# Mutating a helical minibinder against a GP-PDE domain-containing protein

The target is a GP-PDE domain-containing protein from a Solirubrobacterales bacterium.

Target sequence (possibly a single domain): MLRIGHKGADALVPGNTIASFEKAVEVGVDVIELDVLWTEDGHPSIAPGKRSELVVAHDWHAAAAADERGERLTFEAALEAFTRPPLDRVVVNLDIKLPGRDYEVFDAVRRHRLIERTTISTMEISTVKKLGQLKREDEIRSGLGLGWTVPKVTRDWLGMPKVIRPALAMGLASVRIRMPGQVRRGFQGLEVDSVWAFFGVVTPRLVETVHDAGKKLNVWTVDDPQRIESLIELGVDGICSNDPRLFSV

Starting binder: MAEDEDEDEEEDEEDDKELLKVLKKFMAYLEELLKYFEKFDDEEVKEIKELIKEMMKEVKEEIKEIERK

Nothing here is measured in a lab: the structures and the effects of the mutations are all computed predictions.

1. The starting design is the first reference, and the mutations are K49→V and E62→Q, both in binder helix 2. K49 has no steady target contact, while E62 rests against target R178 and forms a salt bridge with it. The predicted binding outcome is a loss, so the reference stays. The variant has no reliable pose to inspect. Removing the charge facing R178 may contribute, but so may putting valine, a weaker helix former, at position 49.

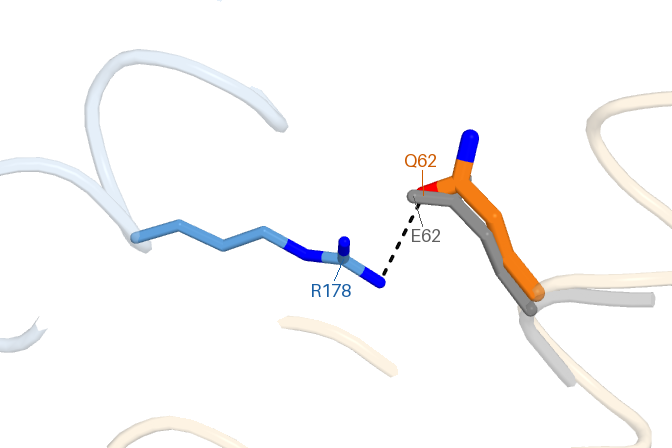
Binder E62→Q beside target R178, with the old side chain in gray, the new one in orange and target residues in blue. Dashes in these pictures mark polar contacts in a single prediction; the text counts only contacts that most of the models share.

2. D12→W replaces a helix 1 acid paired with target R184 and R185, and E54→K replaces a helix 2 acid paired with target R155. In the prediction, the pair appears to compromise binding severely and is dropped. No dependable complex emerges. The likely cause is the loss of salt bridges at both ends of the interface, with lysine also bringing positive charge toward an arginine.

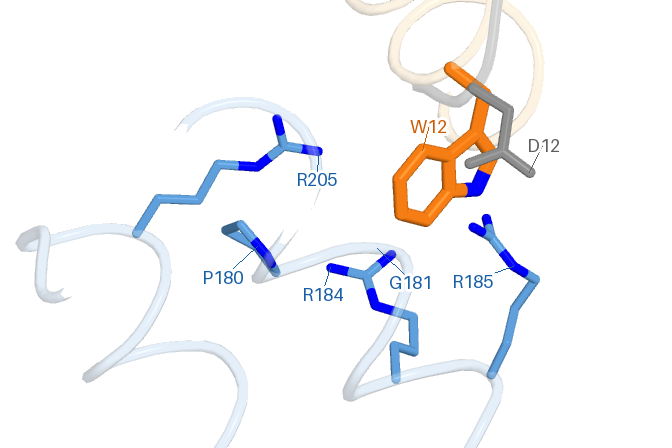
Binder D12→W with target P180, G181, R184, R185 and R205.

3. E11→D shortens the helix 1 acid that pairs with target R184, and E62→Y puts a ring in place of the acid facing target R178. Think of this as a large downgrade to predicted binding, leaving the reference unchanged. The new side chains cannot be placed with confidence. Shorter reach, lost charge and added bulk are all plausible causes.

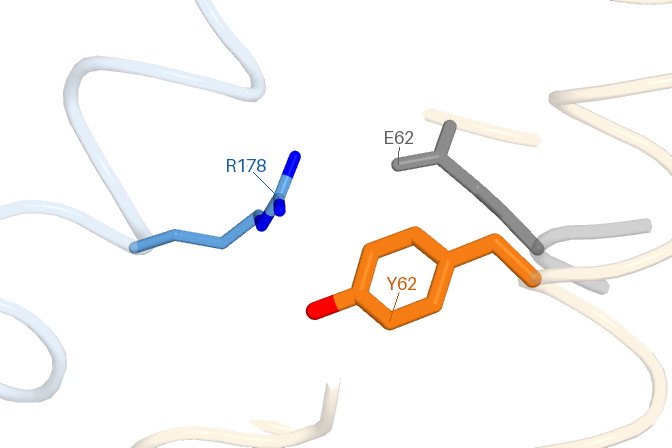
Binder E62→Y beside target R178.

4. D8→F and F26→Q both sit in helix 1. D8 lies against target R184 in a salt bridge, and F26 covers target A167, M170 and G171. Introduce both and you get a large improvement in predicted binding, making this the new reference. F8 still rests on R184, while Q26 touches A167 and M170 and hydrogen bonds to the A167 backbone. Binder Y29 gains a hydrogen bond to the backbone of target V163, binder D15 and V22 reach target I177 and M170 respectively, and binder I48 leaves target P161. The backbone bonds may seat helix 1 more precisely, though neither mutation is tested alone.

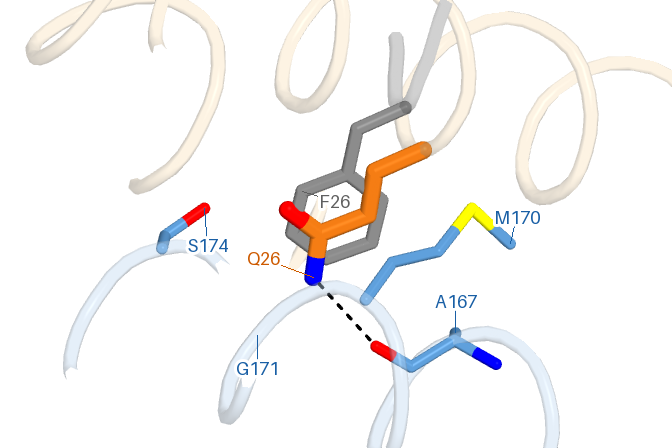
Binder F26→Q with target A167, M170, G171 and S174.

5. E18→S and L33→H change helix 1 residues that lean on target I177 and V163, respectively. Introducing them sharply decreases predicted affinity, and neither is kept. The pose is too uncertain to show new contacts. Histidine may be too polar to replace leucine against a valine, and serine could also weaken the helix.

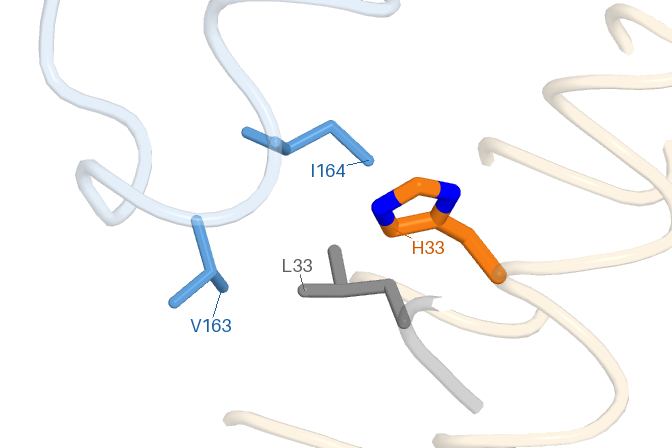
Binder L33→H with target V163 and I164.

6. D15→R and L19→Y lie a turn apart on helix 1. D15 touches target I177 and pairs with R205, while L19 sits against target S174, I177 and R178. Here the mutations greatly lower modelled binding, so the reference stands. No convincing bound arrangement is found. Arginine would be expected to repel R205, and tyrosine may be too large for the leucine's space.

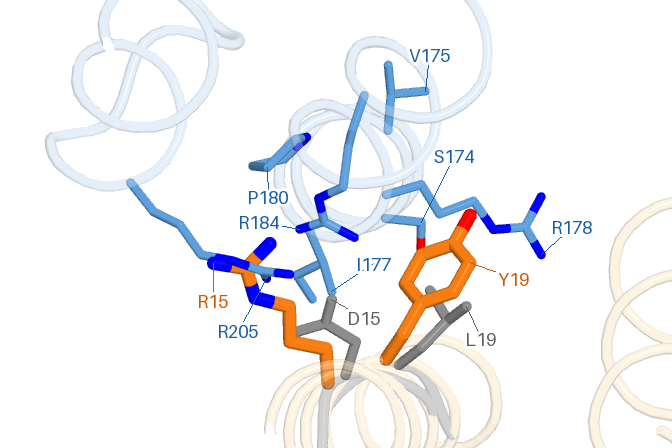
Binder L19→Y and D15→R overlaid on the reference's pose, with target S174, V175, I177, R178, P180, R184 and R205.

7. E10→K reverses a helix 1 charge with no steady target partner, and F37→Y adds a hydroxyl to the ring resting on target V163. Against the reference, the computed binding outcome is a gain, and both mutations are carried forward. K10 makes no lasting contact, and Y37 touches V163 as phenylalanine did, so the contacts do not explain the improvement.

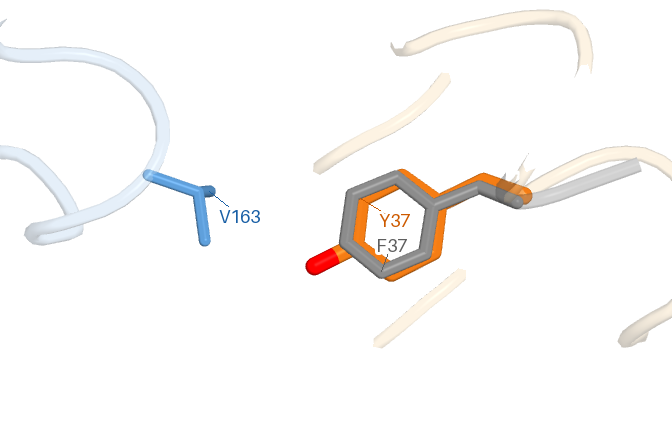
Binder F37→Y beside target V163.

8. E47→R and E62→Q remove acids from helix 2. E47 has no regular target contact, whereas E62 pairs with target R178. The pair appears neutral for predicted binding and is not adopted. R47 stays free of the target, Q62 hydrogen bonds to R178, and binder E11 loses its salt bridge to target R184. A hydrogen bond seems able to stand in for the charge at position 62. The loss in variant 1 may therefore reflect K49→V or the earlier background.

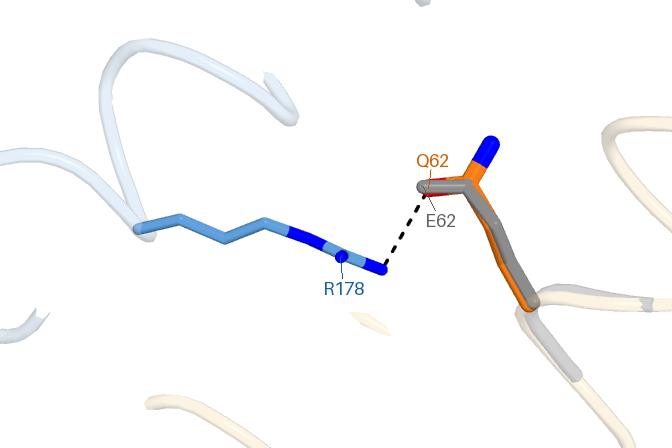
Binder E62→Q beside target R178.

9. E31→Q and K35→A neutralize helix 1 residues that do not steadily engage the target. Think of them as neutral for predicted binding, with no change of reference. Neither new residue picks up a contact, which probably explains the tolerance.

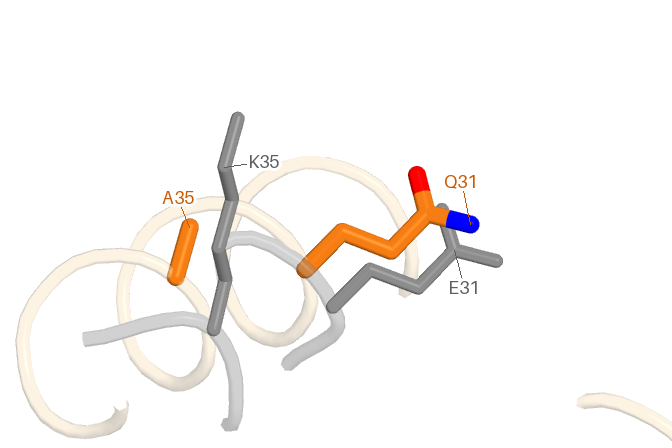
Binder E31→Q and K35→A, with no target residue near enough to draw.

10. D15→F and E18→F replace the helix 1 acids touching target I177, of which D15 also pairs with target R205. Make these mutations and you get a steep decline in expected binding, so both are discarded. There is no trustworthy pose. Rings might seem a good match for isoleucine, but the lost salt bridge or the extra bulk probably outweighs any hydrophobic benefit.

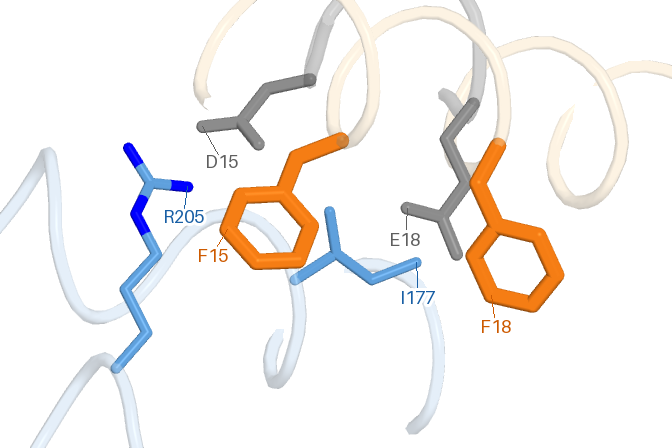
Binder D15→F and E18→F with target I177 and R205.

11. A2→I changes a residue at the start of helix 1 with no steady contact, and F8→N removes the ring lying on target R184. Introducing them leaves predicted affinity about unchanged, and the reference stays. I2 finds no partner, N8 still touches R184, and binder Q26 loses its packing against target A167. Position 8 apparently needs no ring, which hints, without proving it, that F26→Q matters more in variant 4.

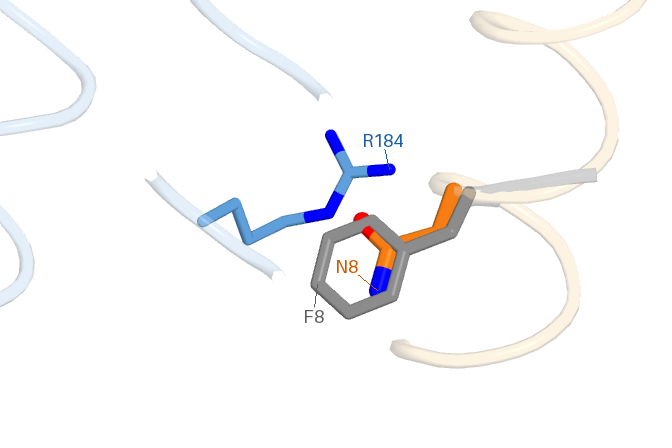
Binder F8→N beside target R184.

12. F8→W enlarges the ring on target R184, and M55→Y replaces a helix 2 methionine nestled against target I164 and A167. Here the mutations keep modelled binding steady and are not retained. W8 stays on R184. Y55 keeps the methionine's partners, reaches target L168 and hydrogen bonds to the A167 backbone. Both sites seem to have room for bulk, but the added contacts bring no evident benefit.

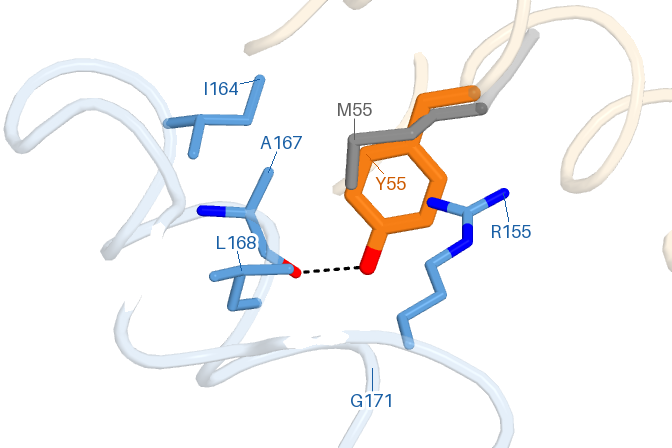
Binder M55→Y with target R155, I164, A167, L168 and G171.

13. D15→S and Y29→R are both in helix 1. D15 contacts target I177 and R205, while Y29 lies across target P166, A167 and M170 and bonds to the V163 backbone. The predicted result for binding is a large loss, so the reference holds. The new contacts cannot be read reliably. Arginine probably suits the tyrosine's nonpolar patch poorly, and serine cannot form the R205 salt bridge.

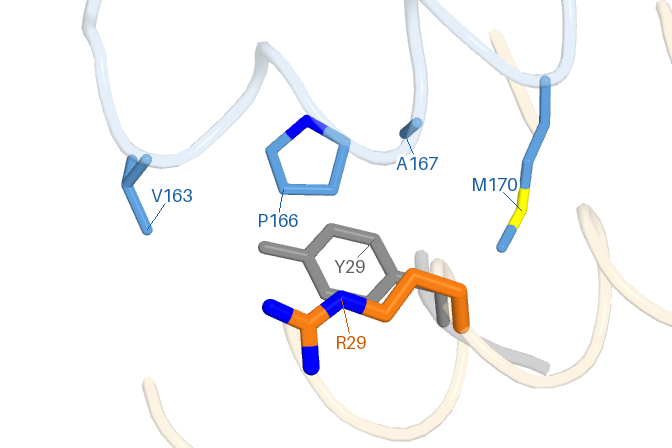
Binder Y29→R with target V163, P166, A167 and M170.

14. F8→N returns alongside E18→A, changing the helix 1 residues that touch target R184 and I177, respectively. By the prediction, the pair appears neutral for binding, and the reference is kept. N8 and A18 hold the same partners, although binder K25 slips off target M170. Position 18 evidently does not need its charge. That shifts suspicion toward L33→H in variant 5 and D15→F in variant 10, though serine or phenylalanine at 18 could carry costs that alanine avoids.

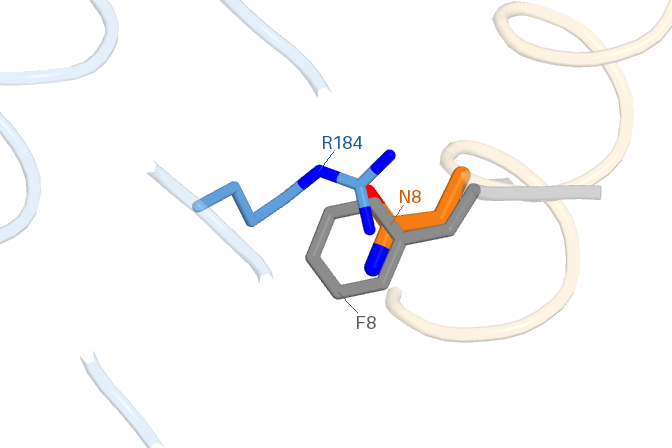
Binder F8→N beside target R184.

15. V22→M and L23→D sit midway along helix 1, where V22 touches target M170 and L23 only grazes target S174 and R178. Think of this pair as a downgrade to computed binding, and it is not carried forward. M22 keeps M170 and adds target A173, D23 hydrogen bonds to S174, and binder E11 loses its salt bridge to target R184. The new contacts may not repay that loss or the cost of aspartate, a poor helix former, in mid-helix.

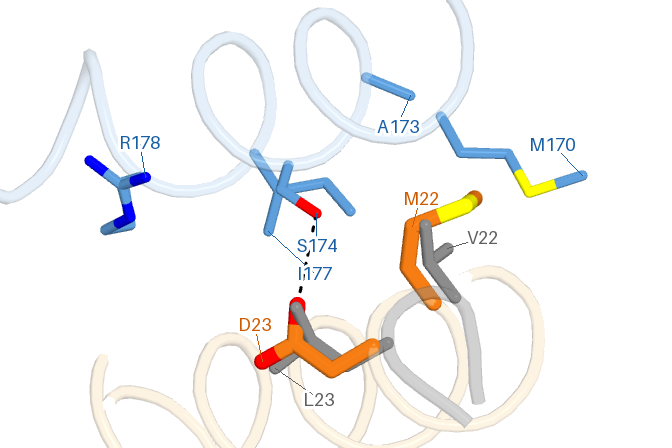
Binder V22→M and L23→D with target M170, A173, S174, I177 and R178.

16. L23→I changes the same lightly engaged leucine, and Q26→L replaces the glutamine that touches target A167 and M170 and bonds to the A167 backbone. Introducing them greatly decreases predicted affinity, so the reference stays. I23 just brushes target S174. L26 keeps the packing but cannot make the hydrogen bond, and binder K25 and L30 lose contact with target M170 and A167, respectively. Together with variant 4, this suggests that the glutamine helps position the helix, although L23→I may share the blame.

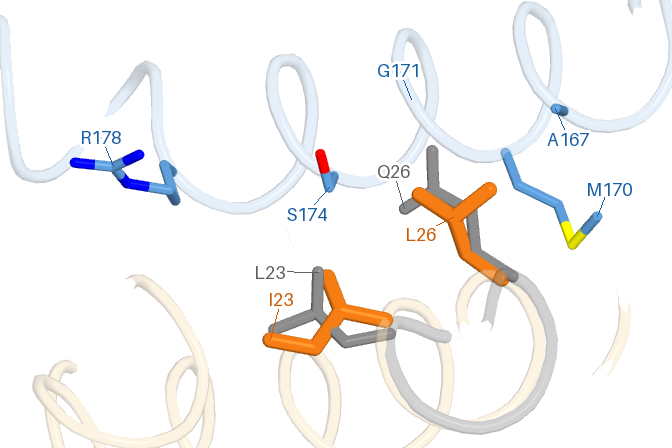
Binder Q26→L and L23→I with target A167, M170, G171, S174 and R178.

The best design overall is variant 7, carrying D8→F, E10→K, F26→Q and F37→Y. Its interface is confidently modelled, and it is predicted to bind far better than the start.

Final binder: MAEDEDEFEKEDEEDDKELLKVLKKQMAYLEELLKYYEKFDDEEVKEIKELIKEMMKEVKEEIKEIERK

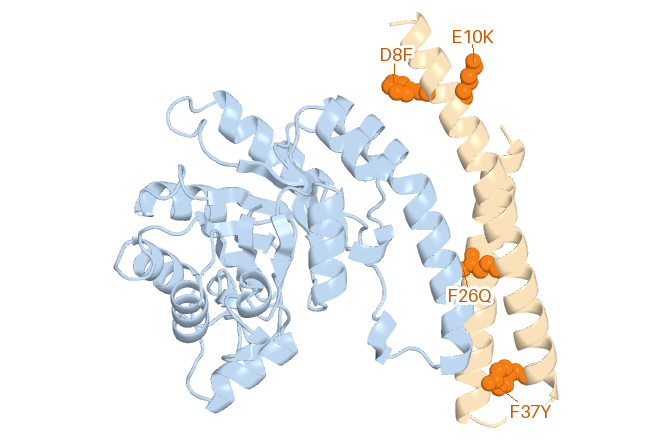
The whole final complex, with the target in pale blue, the binder in pale orange and side chains that differ from the start as orange spheres.

For this target, the predictions favor a mostly nonpolar binder face along the stretch from target V163 to I177, with acids meeting the surrounding arginines. Binder L19, V22, Y29, L30, L33, Y37, L51 and M55 supply the packing. Within that face, glutamine is favored over phenylalanine or leucine at 26, probably for its bond to the target A167 backbone. Binder D12 pairs with target R184 and R185, D15 with R205, and E54 and E58 with R155. Every variant that replaces D15 fares far worse.

Binder positions 8, 18, 55 and 62 are more forgiving: they accept asparagine or tryptophan at 8, alanine at 18, tyrosine at 55 and, in the improved background, glutamine at 62. Because the mutations come in pairs, these individual preferences remain inferences. The predictions argue against positive charges facing the target's arginines, against charged or strongly polar replacements at 23, 29 and 33, and against assuming that an extra contact makes a better binder.